Designing a minibinder for a Weissella DUF1934 protein

How can a small helical protein cover a surface that mixes grease with charge? On the DUF1934 domain-containing protein from Weissella, the site is built from strands and loops in which hydrophobic and aromatic side chains lie among acidic and other polar groups. A binder has to bury the oily parts while compensating any polar group that it takes away from water.

The target sequence is: MPNNLENIDINLTLRSEIKCLDEFESYDLNEPATLTITDNGDYIRYIEHAPENAQMPDAKAKVMLKLQADGTVKMRRTGILNTQLHFDLGHETTTNYRTPAGNIVLTVKTTTLKIQQNTDKTVGDVLIGYDLIENDSELGHYQIAVNYQKA

The starting binder, 79 residues long, is: MLSKLDKLVILAKAQYDSPGFSAMAEVLLAAAKKLVKKKKKKDKRAKKYGKFLEKTFGKYDFSKYDKRAKKILKKIEKE

Computed backbone of the complex, before any changes:
């Protein structure tokens, strides 16, 4: 854990858009969350719940977004499946997917990355757009729009 | 080179990476389960995926996605 200077209870809204196999899906959520402001970055943490009509209705995921001072973002999602993505506009990063057939390396191409926070960080907006690529094959196109404000 | 099972599971995980518990992830898991059932019993790769899918998702019923899953299998087989 980094040395933490400030913890803030926030209300988070998020819109997620997915384009995969010529299909489009979107999802909206509103969750209580926490913002931890540190010398090493700002951490947004929330628990995401599956919607009641999902085929996995008891599923949960712990989500952490790290807003780094250099303007990049790391996202970690832990639950039934665990993933870490690094968003860096203008650069291709990688992530590792563990499968029964071994470890598969995917490329993350960040297409949009915007972070806006007011001076005391009580209100913020984060916009992330990315593509996931395996070799030359695009697996999908994704957008995540996050808005938060102090509770 | 990735098998069709590899690709279906990787695609399902990719949808999980994006927040929102996408229905597409569930459809892709349904497609992977169907493909495992189509493979010969001595297929070691399919056996590994079958165990993974049963251990991780076996308590969930994805049968409502059967039509969508078949469409996805057709798309993957065209590649």
């Amino acid at each position: 854990m980094p040395n933490n200077l400030e913890n803030i209870d926030i209300n988070l809204t998020l819109r997620s858009e997915i384009k995969c196999l010529d299909e489009f899906e979107s999802y909206d959520l509103n969750e209580p969350a926490t913002l931890t402001i540190t010398d090493n970055g700002d951490y947004i943490r929330y628990i995401e719940h599956a919607p009641e009509n999902a085929q996995m209705p008891d599923a949960k995921a712990k989500v952490m977004l790290k807003l780094q001072a250099d303007g990049t973002v790391k996202m970690r999602r832990t639950g039934i499946l665990n993933t870490q993505l690094h968003f860096d506009l203008g650069h291709e990063t990688t992530t590792n997917y563990r499968t029964p057939a071994g470890n598969i390396v995917l490329t993350v191409k960040t297409t949009t990355l915007k972070i806006q926070q007011n001076t005391d960080k009580t209100v913020g907006d984060v916009l992330i757009g990315y593509d996931l690529i395996e070799n030359d094959s695009e697996l999908g196109h994704y957008q995540i729009a996050v808005n938060y404000q102090k509770a | 080179m990735l098998s069709k099972l590899d690709k279906l599971v990787i695609l399902a995980k990719a949808q999980y990476d994006s927040p929102g518990f996408s229905a597409m992830a569930e459809v892709l898991l349904a497609a992977a389960k169907k493909l495992v059932k189509k493979k010969k019993k001595k297929d070691k790769r399919a056996k590994k995926y079958g165990k993974f899918l049963e251990k991780t998702f076996g308590k969930y019923d994805f049968s409502k996605y059967d039509k969508r899953a078949k469409k996805i299998l057709k798309k993957i087989e065209k590649e």

Nothing here has been tested at the bench, and all structures and changes in binding are computed predictions. Each mutant is made from, and compared with, the best design so far, called the template.

What does M24G/E26R, in the binder's second helix, do? Predicted binding is weaker. Glycine gives up the methionine's contact with target E23 and the backbone hydrogen bond to target E25. Arginine still lies against target A54 and M56, but loses the glutamate's hydrogen bonds to the backbone of target Q55 and M56, plausibly because a donor has replaced an acceptor. Either mutation could be responsible.

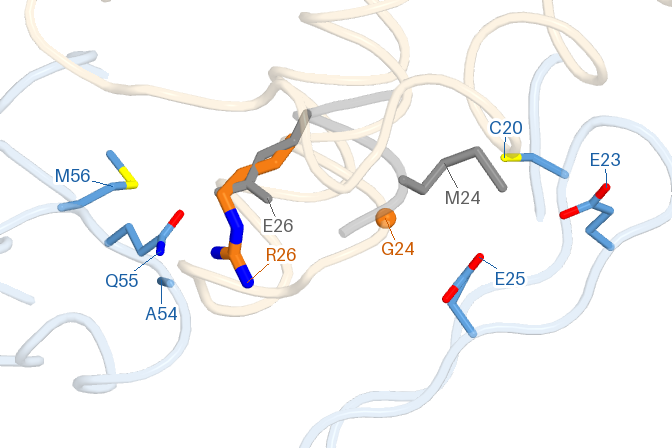
M24G/E26R near target E23, E25, Q55 and M56, with old side chains in gray, new ones in orange and target residues in blue. In every panel, a dashed line is a polar contact in that particular model; the text follows the consensus of the predictions, so the two can differ.

How does Y16F/Y49F, which removes hydroxyls from the first and third helices, fare? It is predicted to be very harmful. Binder F16 still rests on target M56 and L81, and binder F49 on target T99, P100 and A101. Elsewhere, binder F21 loses its backbone hydrogen bond to target E48, but the contacts at the mutated positions do not explain so large a drop.

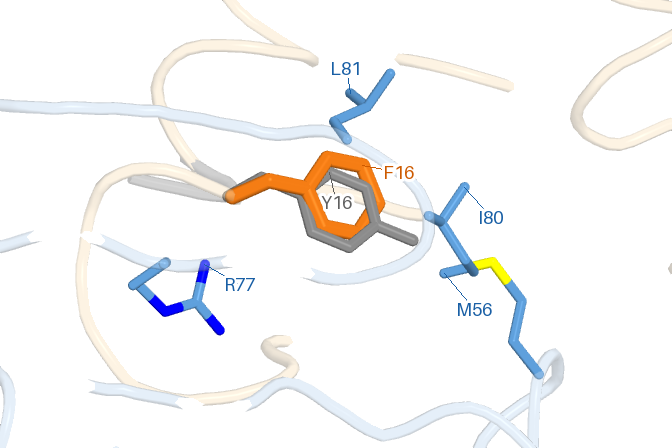
Y16F beside target M56, R77, I80 and L81.

What comes of K13Q/Q15N in the first helix? Predicted binding is improved, and this mutant becomes the template. Like the lysine, binder Q13 touches target L81 and Y97 and hydrogen bonds to the backbone of target R98. The shorter binder N15 stays against target C20 but lets go of target Y142. No new contact explains the gain, though a neutral amide at position 13 may cost less to bury than a charge.

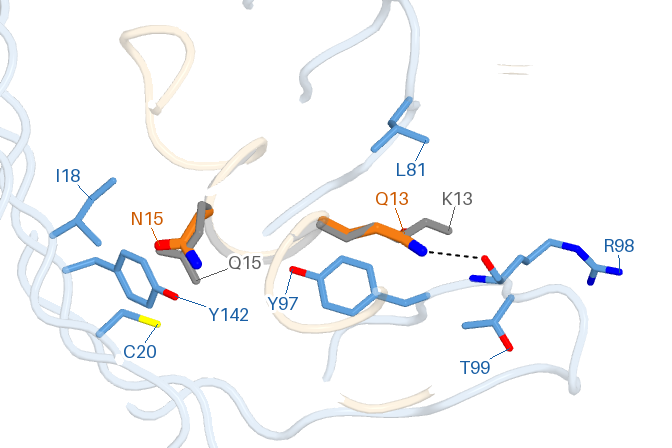
K13Q/Q15N among target C20, L81, Y97, R98 and Y142.

What about E26D/K48I, in the second and third helices? Predicted binding is much weaker. Aspartate keeps the charge but is a carbon shorter, and the hydrogen bonds to the backbone of target Q55 and M56 disappear. Isoleucine settles against target P100, which the lysine only grazes. The likeliest reading is that the acid at binder position 26 needs its full reach.

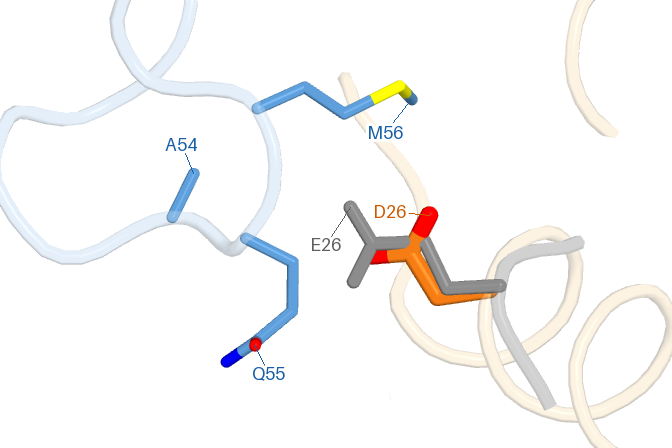
E26D alongside target A54, Q55 and M56.

How does the binder respond to S18A/I72E? The pair is predicted to be helpful and is carried forward. In the loop after the first helix, the template's serine makes no hydrogen bond to the target; alanine keeps its contact with target I18 and adds target Y142, probably a better match for these hydrophobic neighbors. In the fourth helix, binder E72 still touches target L21. It sits near the like charge of target E23, but binder K71 and K75 gain salt bridges to that residue. Both mutations may contribute.

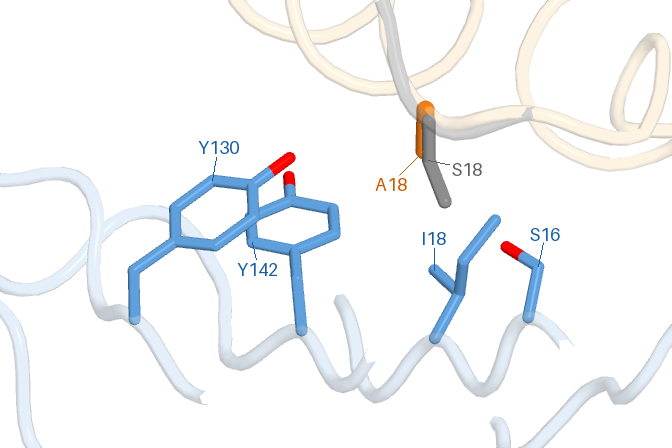
S18A with target S16, I18, Y130 and Y142.

What happens with F21L/I76A? Predicted binding is sharply reduced. Binder F21, in the same loop as A18, nestles among target residues E48 to P51 and A59 to A61, with a backbone hydrogen bond to E48. Leucine loses this hold and only brushes target Y27 and E48, suggesting that hydrophobicity cannot substitute for the ring's size and shape. In the fourth helix, alanine also gives up the isoleucine's contact with target L21.

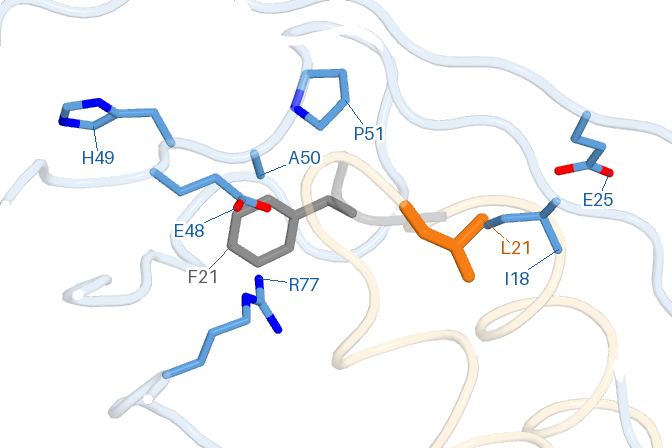
F21L near target E48, H49, A50 and P51.

What is the effect of L11F/A14S in the first helix? Predicted binding is essentially unchanged, so the template stays. Phenylalanine keeps the leucine's contacts with target L21 and L139 and adds target C20. Serine remains against target Y97 and gains hydrogen bonds with it and with target Y142. These additions may merely repay the cost of taking a hydroxyl out of water.

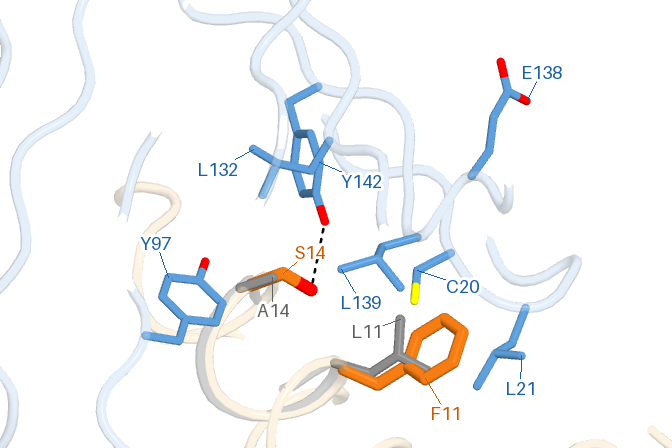
L11F/A14S among target C20, L21, Y97, L139 and Y142.

Where does F21A/E26Q lead? It leads to weaker predicted binding. Of the broad patch under the phenylalanine, alanine reaches only target P51. Glutamine touches target Q55 but lacks the glutamate's hydrogen bonds to that loop's backbone. Since the two are about equally long, the carboxylate itself may matter, although its loss cannot be separated from that of the ring.

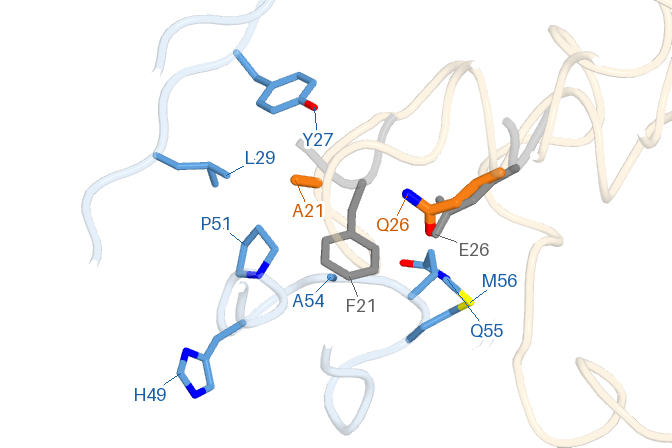
F21A/E26Q with target H49, P51, Q55 and M56.

How does Q13A/K75H compare with the template? It is predicted to be harmful. Alanine still touches target Y97 but is too short for the glutamine's contact with target L81 or its hydrogen bond to the backbone of target R98. In the fourth helix, histidine rests on target L21, without the lysine's hydrogen bond to that backbone or its salt bridge to target E23. Both positions seem to benefit from a long polar side chain.

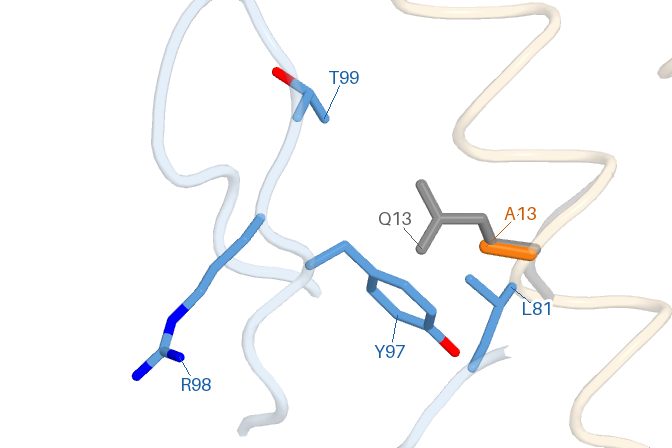
Q13A beside target L81, Y97, R98 and T99.

What does Y16R/D61K bring? Predicted binding is far weaker. Arginine keeps the tyrosine's contacts with target M56 and L81, but drops the hydrogen bond that the current template makes to the backbone of target I80, and puts positive charge beside target R77. Binder loop position 61 hardly reaches target Q55 in either form, so repulsion at position 16 is the more apparent cause. The salt bridge from binder K59 to target D58 also goes.

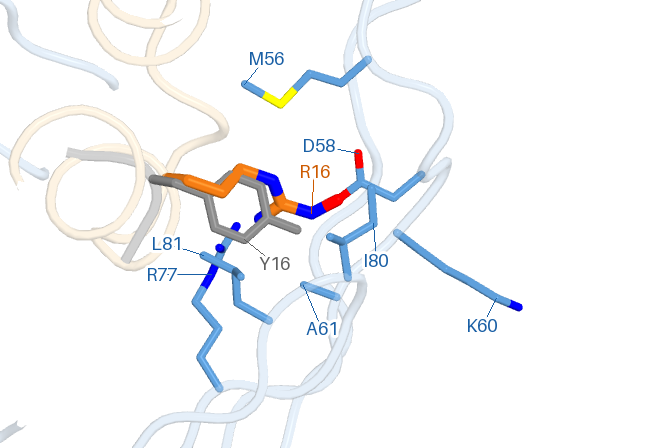
Y16R near target M56, R77, I80 and L81.

And A14I/G20P, in the first helix and the following loop? Predicted binding is reduced, even though both new side chains touch more of the target. Isoleucine extends beyond target Y97 to L106, L132, L139 and Y142. Proline meets target L14 and Y27 to L29, but has no backbone NH, and the glycine's hydrogen bond to target E48 is lost. That loss, or crowding by either side chain, may outweigh the added burial.

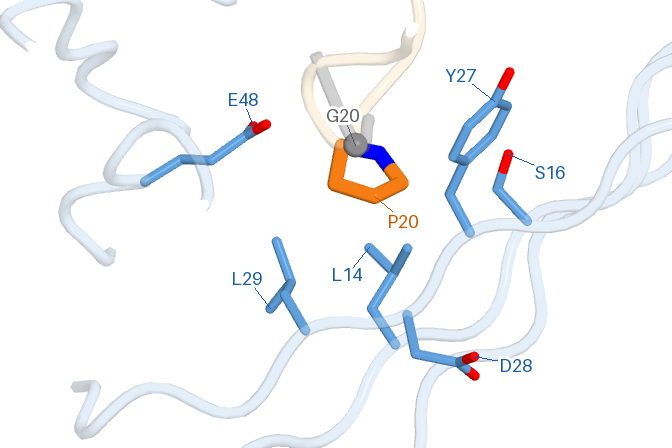
G20P with target L14, Y27, D28, L29 and E48.

How does Y49L/E72K turn out? This mutant is predicted to be strongly harmful. In the third helix, the tyrosine spans target T99, P100 and A101, whereas leucine reaches only A101. Lysine looks favorable locally, replacing a like-charge pairing with a salt bridge to target E23 and hydrogen bonding to the backbone of target L21. Suspicion therefore falls mainly on the missing tyrosine.

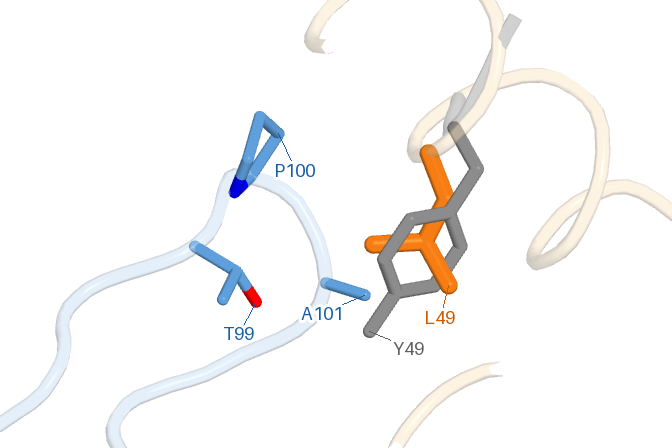
Y49L alongside target T99, P100 and A101.

What follows from L11F/A18L? Predicted binding is weaker. Phenylalanine again adds target C20. Leucine reaches past the alanine's partners, target I18 and Y142, to S16, Y130 and I144, while hydrogen bonds from binder Y16 to target I80 and from binder S22 to target E25 vanish. Because L11F is predicted to be harmless alongside A14S, leucine is the likelier cause, perhaps by nudging the binder's loop out of place.

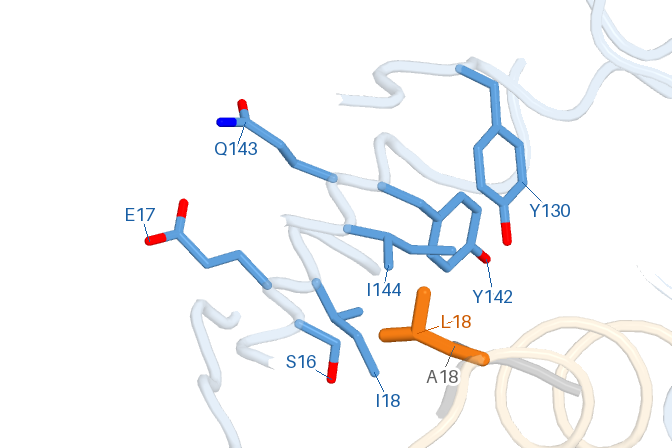
A18L among target S16, I18, Y130, Y142 and I144.

What does D17T/P19F do where the first helix runs into the loop? It reduces predicted binding. Threonine touches target T83 but loses the aspartate's hydrogen bonds to target T83 and Y97. Phenylalanine keeps the proline's contacts with target L14, M75 and I144 and adds L65 and F87, yet this position no longer makes its backbone hydrogen bond to target S16. Deeper packing apparently fails to offset the lost polar contacts or the lost rigidity of proline.

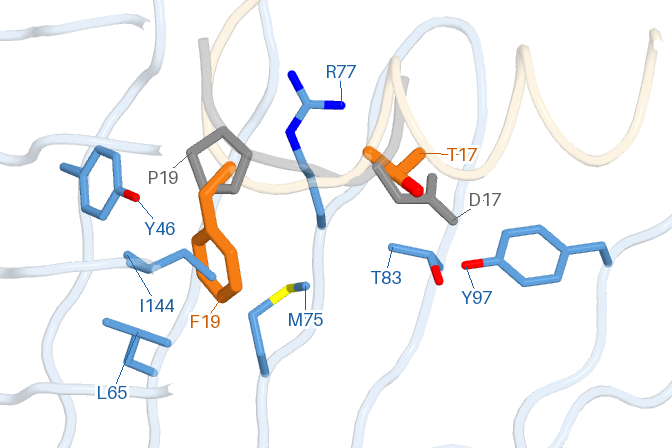
D17T/P19F with target L65, M75, T83, Y97 and I144.

What is the result of A18Y/R45L? Predicted binding is greatly reduced. Tyrosine keeps the alanine's contacts, adds target S16 and I144, and hydrogen bonds to the backbone of target E17 and Q143. In the third helix, leucine sits more firmly on target A101 than arginine does. These gains do not explain the drop, but binder A14 and N15 lose touch with target Y97 and C20, respectively, so bulk at position 18 may be displacing its neighbors.

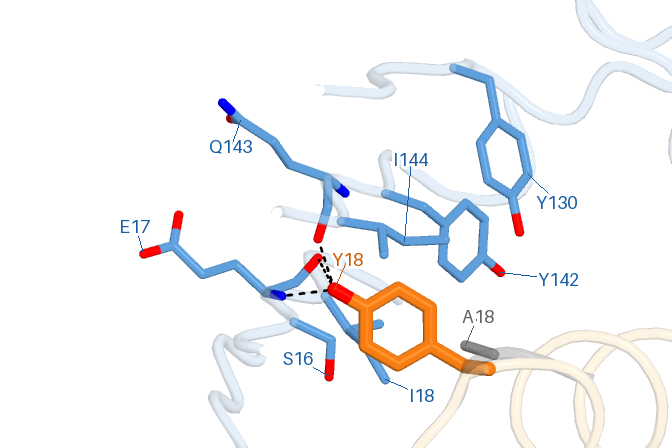
A18Y near target S16, E17, I18, Y142, Q143 and I144.

How does M24L/F62L fare? It is predicted to be harmless but offers no clear gain, and the template is kept. Binder L24 preserves the methionine's contact with target E23 and the backbone hydrogen bond to target E25, and adds target C20. In the loop after the third helix, binder L62 only skims target Q55, where phenylalanine lies against both Q55 and M56. Either both positions are tolerant or a gain and a loss cancel.

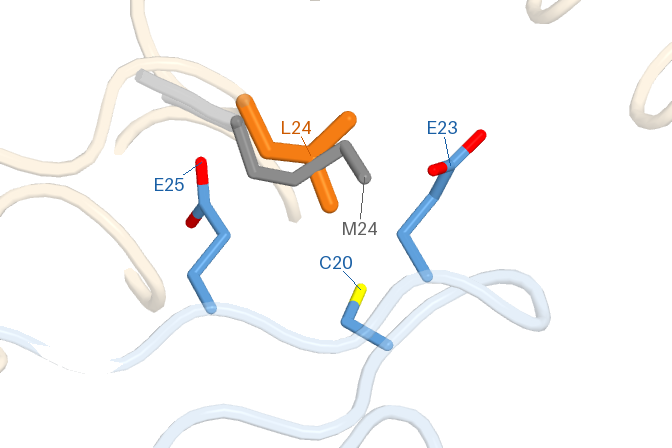
M24L beside target C20, E23 and E25.

What happens with D17Q/F52W? Predicted binding is stronger, making this the new template. Glutamine gives up the aspartate's hydrogen bond to target T83 but still touches it, keeps the bond to target Y97 and reaches target L85. A longer, neutral side chain plausibly suits this partly hydrophobic spot. In the third helix, tryptophan lies on target P100 as phenylalanine does, and its broader ring may share the credit.

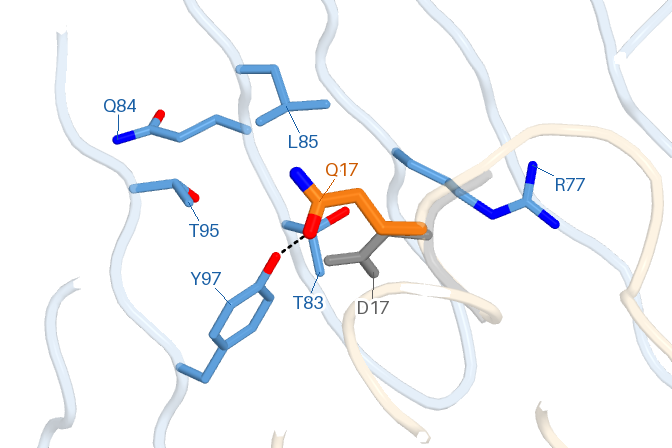
D17Q among target R77, T83, L85 and Y97.

What comes of N15Y/Y60L? The pair is predicted to be harmful. Binder Y15 adds target I18 and L21 to the asparagine's contact with target C20, and hydrogen bonds to the C20 backbone. At binder loop position 60, however, tyrosine covers target Q55 to D58 and I80 and hydrogen bonds to D58, while leucine retains only M56. That loss probably outweighs the gain.

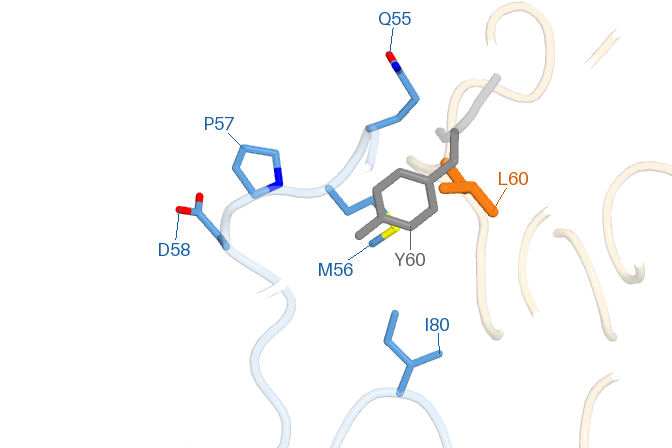
Y60L with target Q55, M56, P57, D58 and I80.

Which design is best overall? It carries K13Q/Q15N, S18A/I72E and D17Q/F52W. Its predicted binding is much stronger than that of the starting binder, and its interface is modelled with confidence.

Its sequence is: MLSKLDKLVILAQANYQAPGFSAMAEVLLAAAKKLVKKKKKKDKRAKKYGKWLEKTFGKYDFSKYDKRAKKELKKIEKE

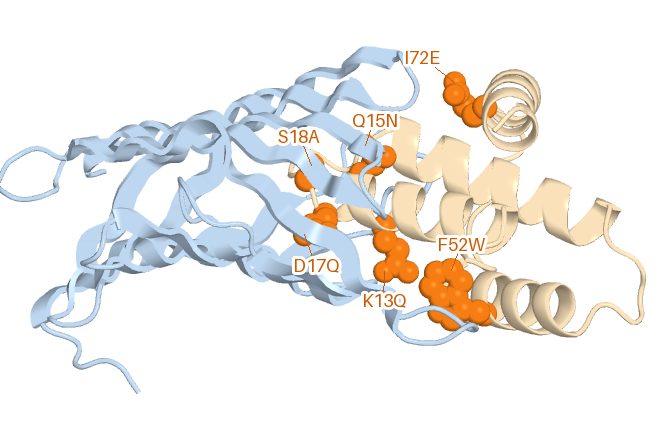
The final complex, with the target in pale blue, the binder in pale orange and side chains that differ from the start as orange spheres.

So what does this target want from a binder? The mutations come in pairs, so preferences at single positions are inferences. The predictions favor aromatic anchors on the binder: F21 in the patch around target E48 to P51, Y16 against target M56 and L81, Y49 over target T99 to A101, and Y60 along target Q55 to D58. They favor a compact binder loop of A18, P19 and G20 that can hydrogen bond through its backbone. They also favor polar side chains with enough reach: neutral glutamines at binder positions 13 and 17 beside target Y97, glutamate at 26 for the backbone of target Q55 and M56, and lysine at 75 near target E23.

The predictions disfavor shrinking the aromatic anchors, removing the hydroxyls of binder Y16 and Y49 together, placing positive charge beside target R77, and shortening or neutralizing binder E26. They also disfavor extra bulk at binder positions 18 to 20, where mutants that touch more of the target repeatedly have weaker predicted binding.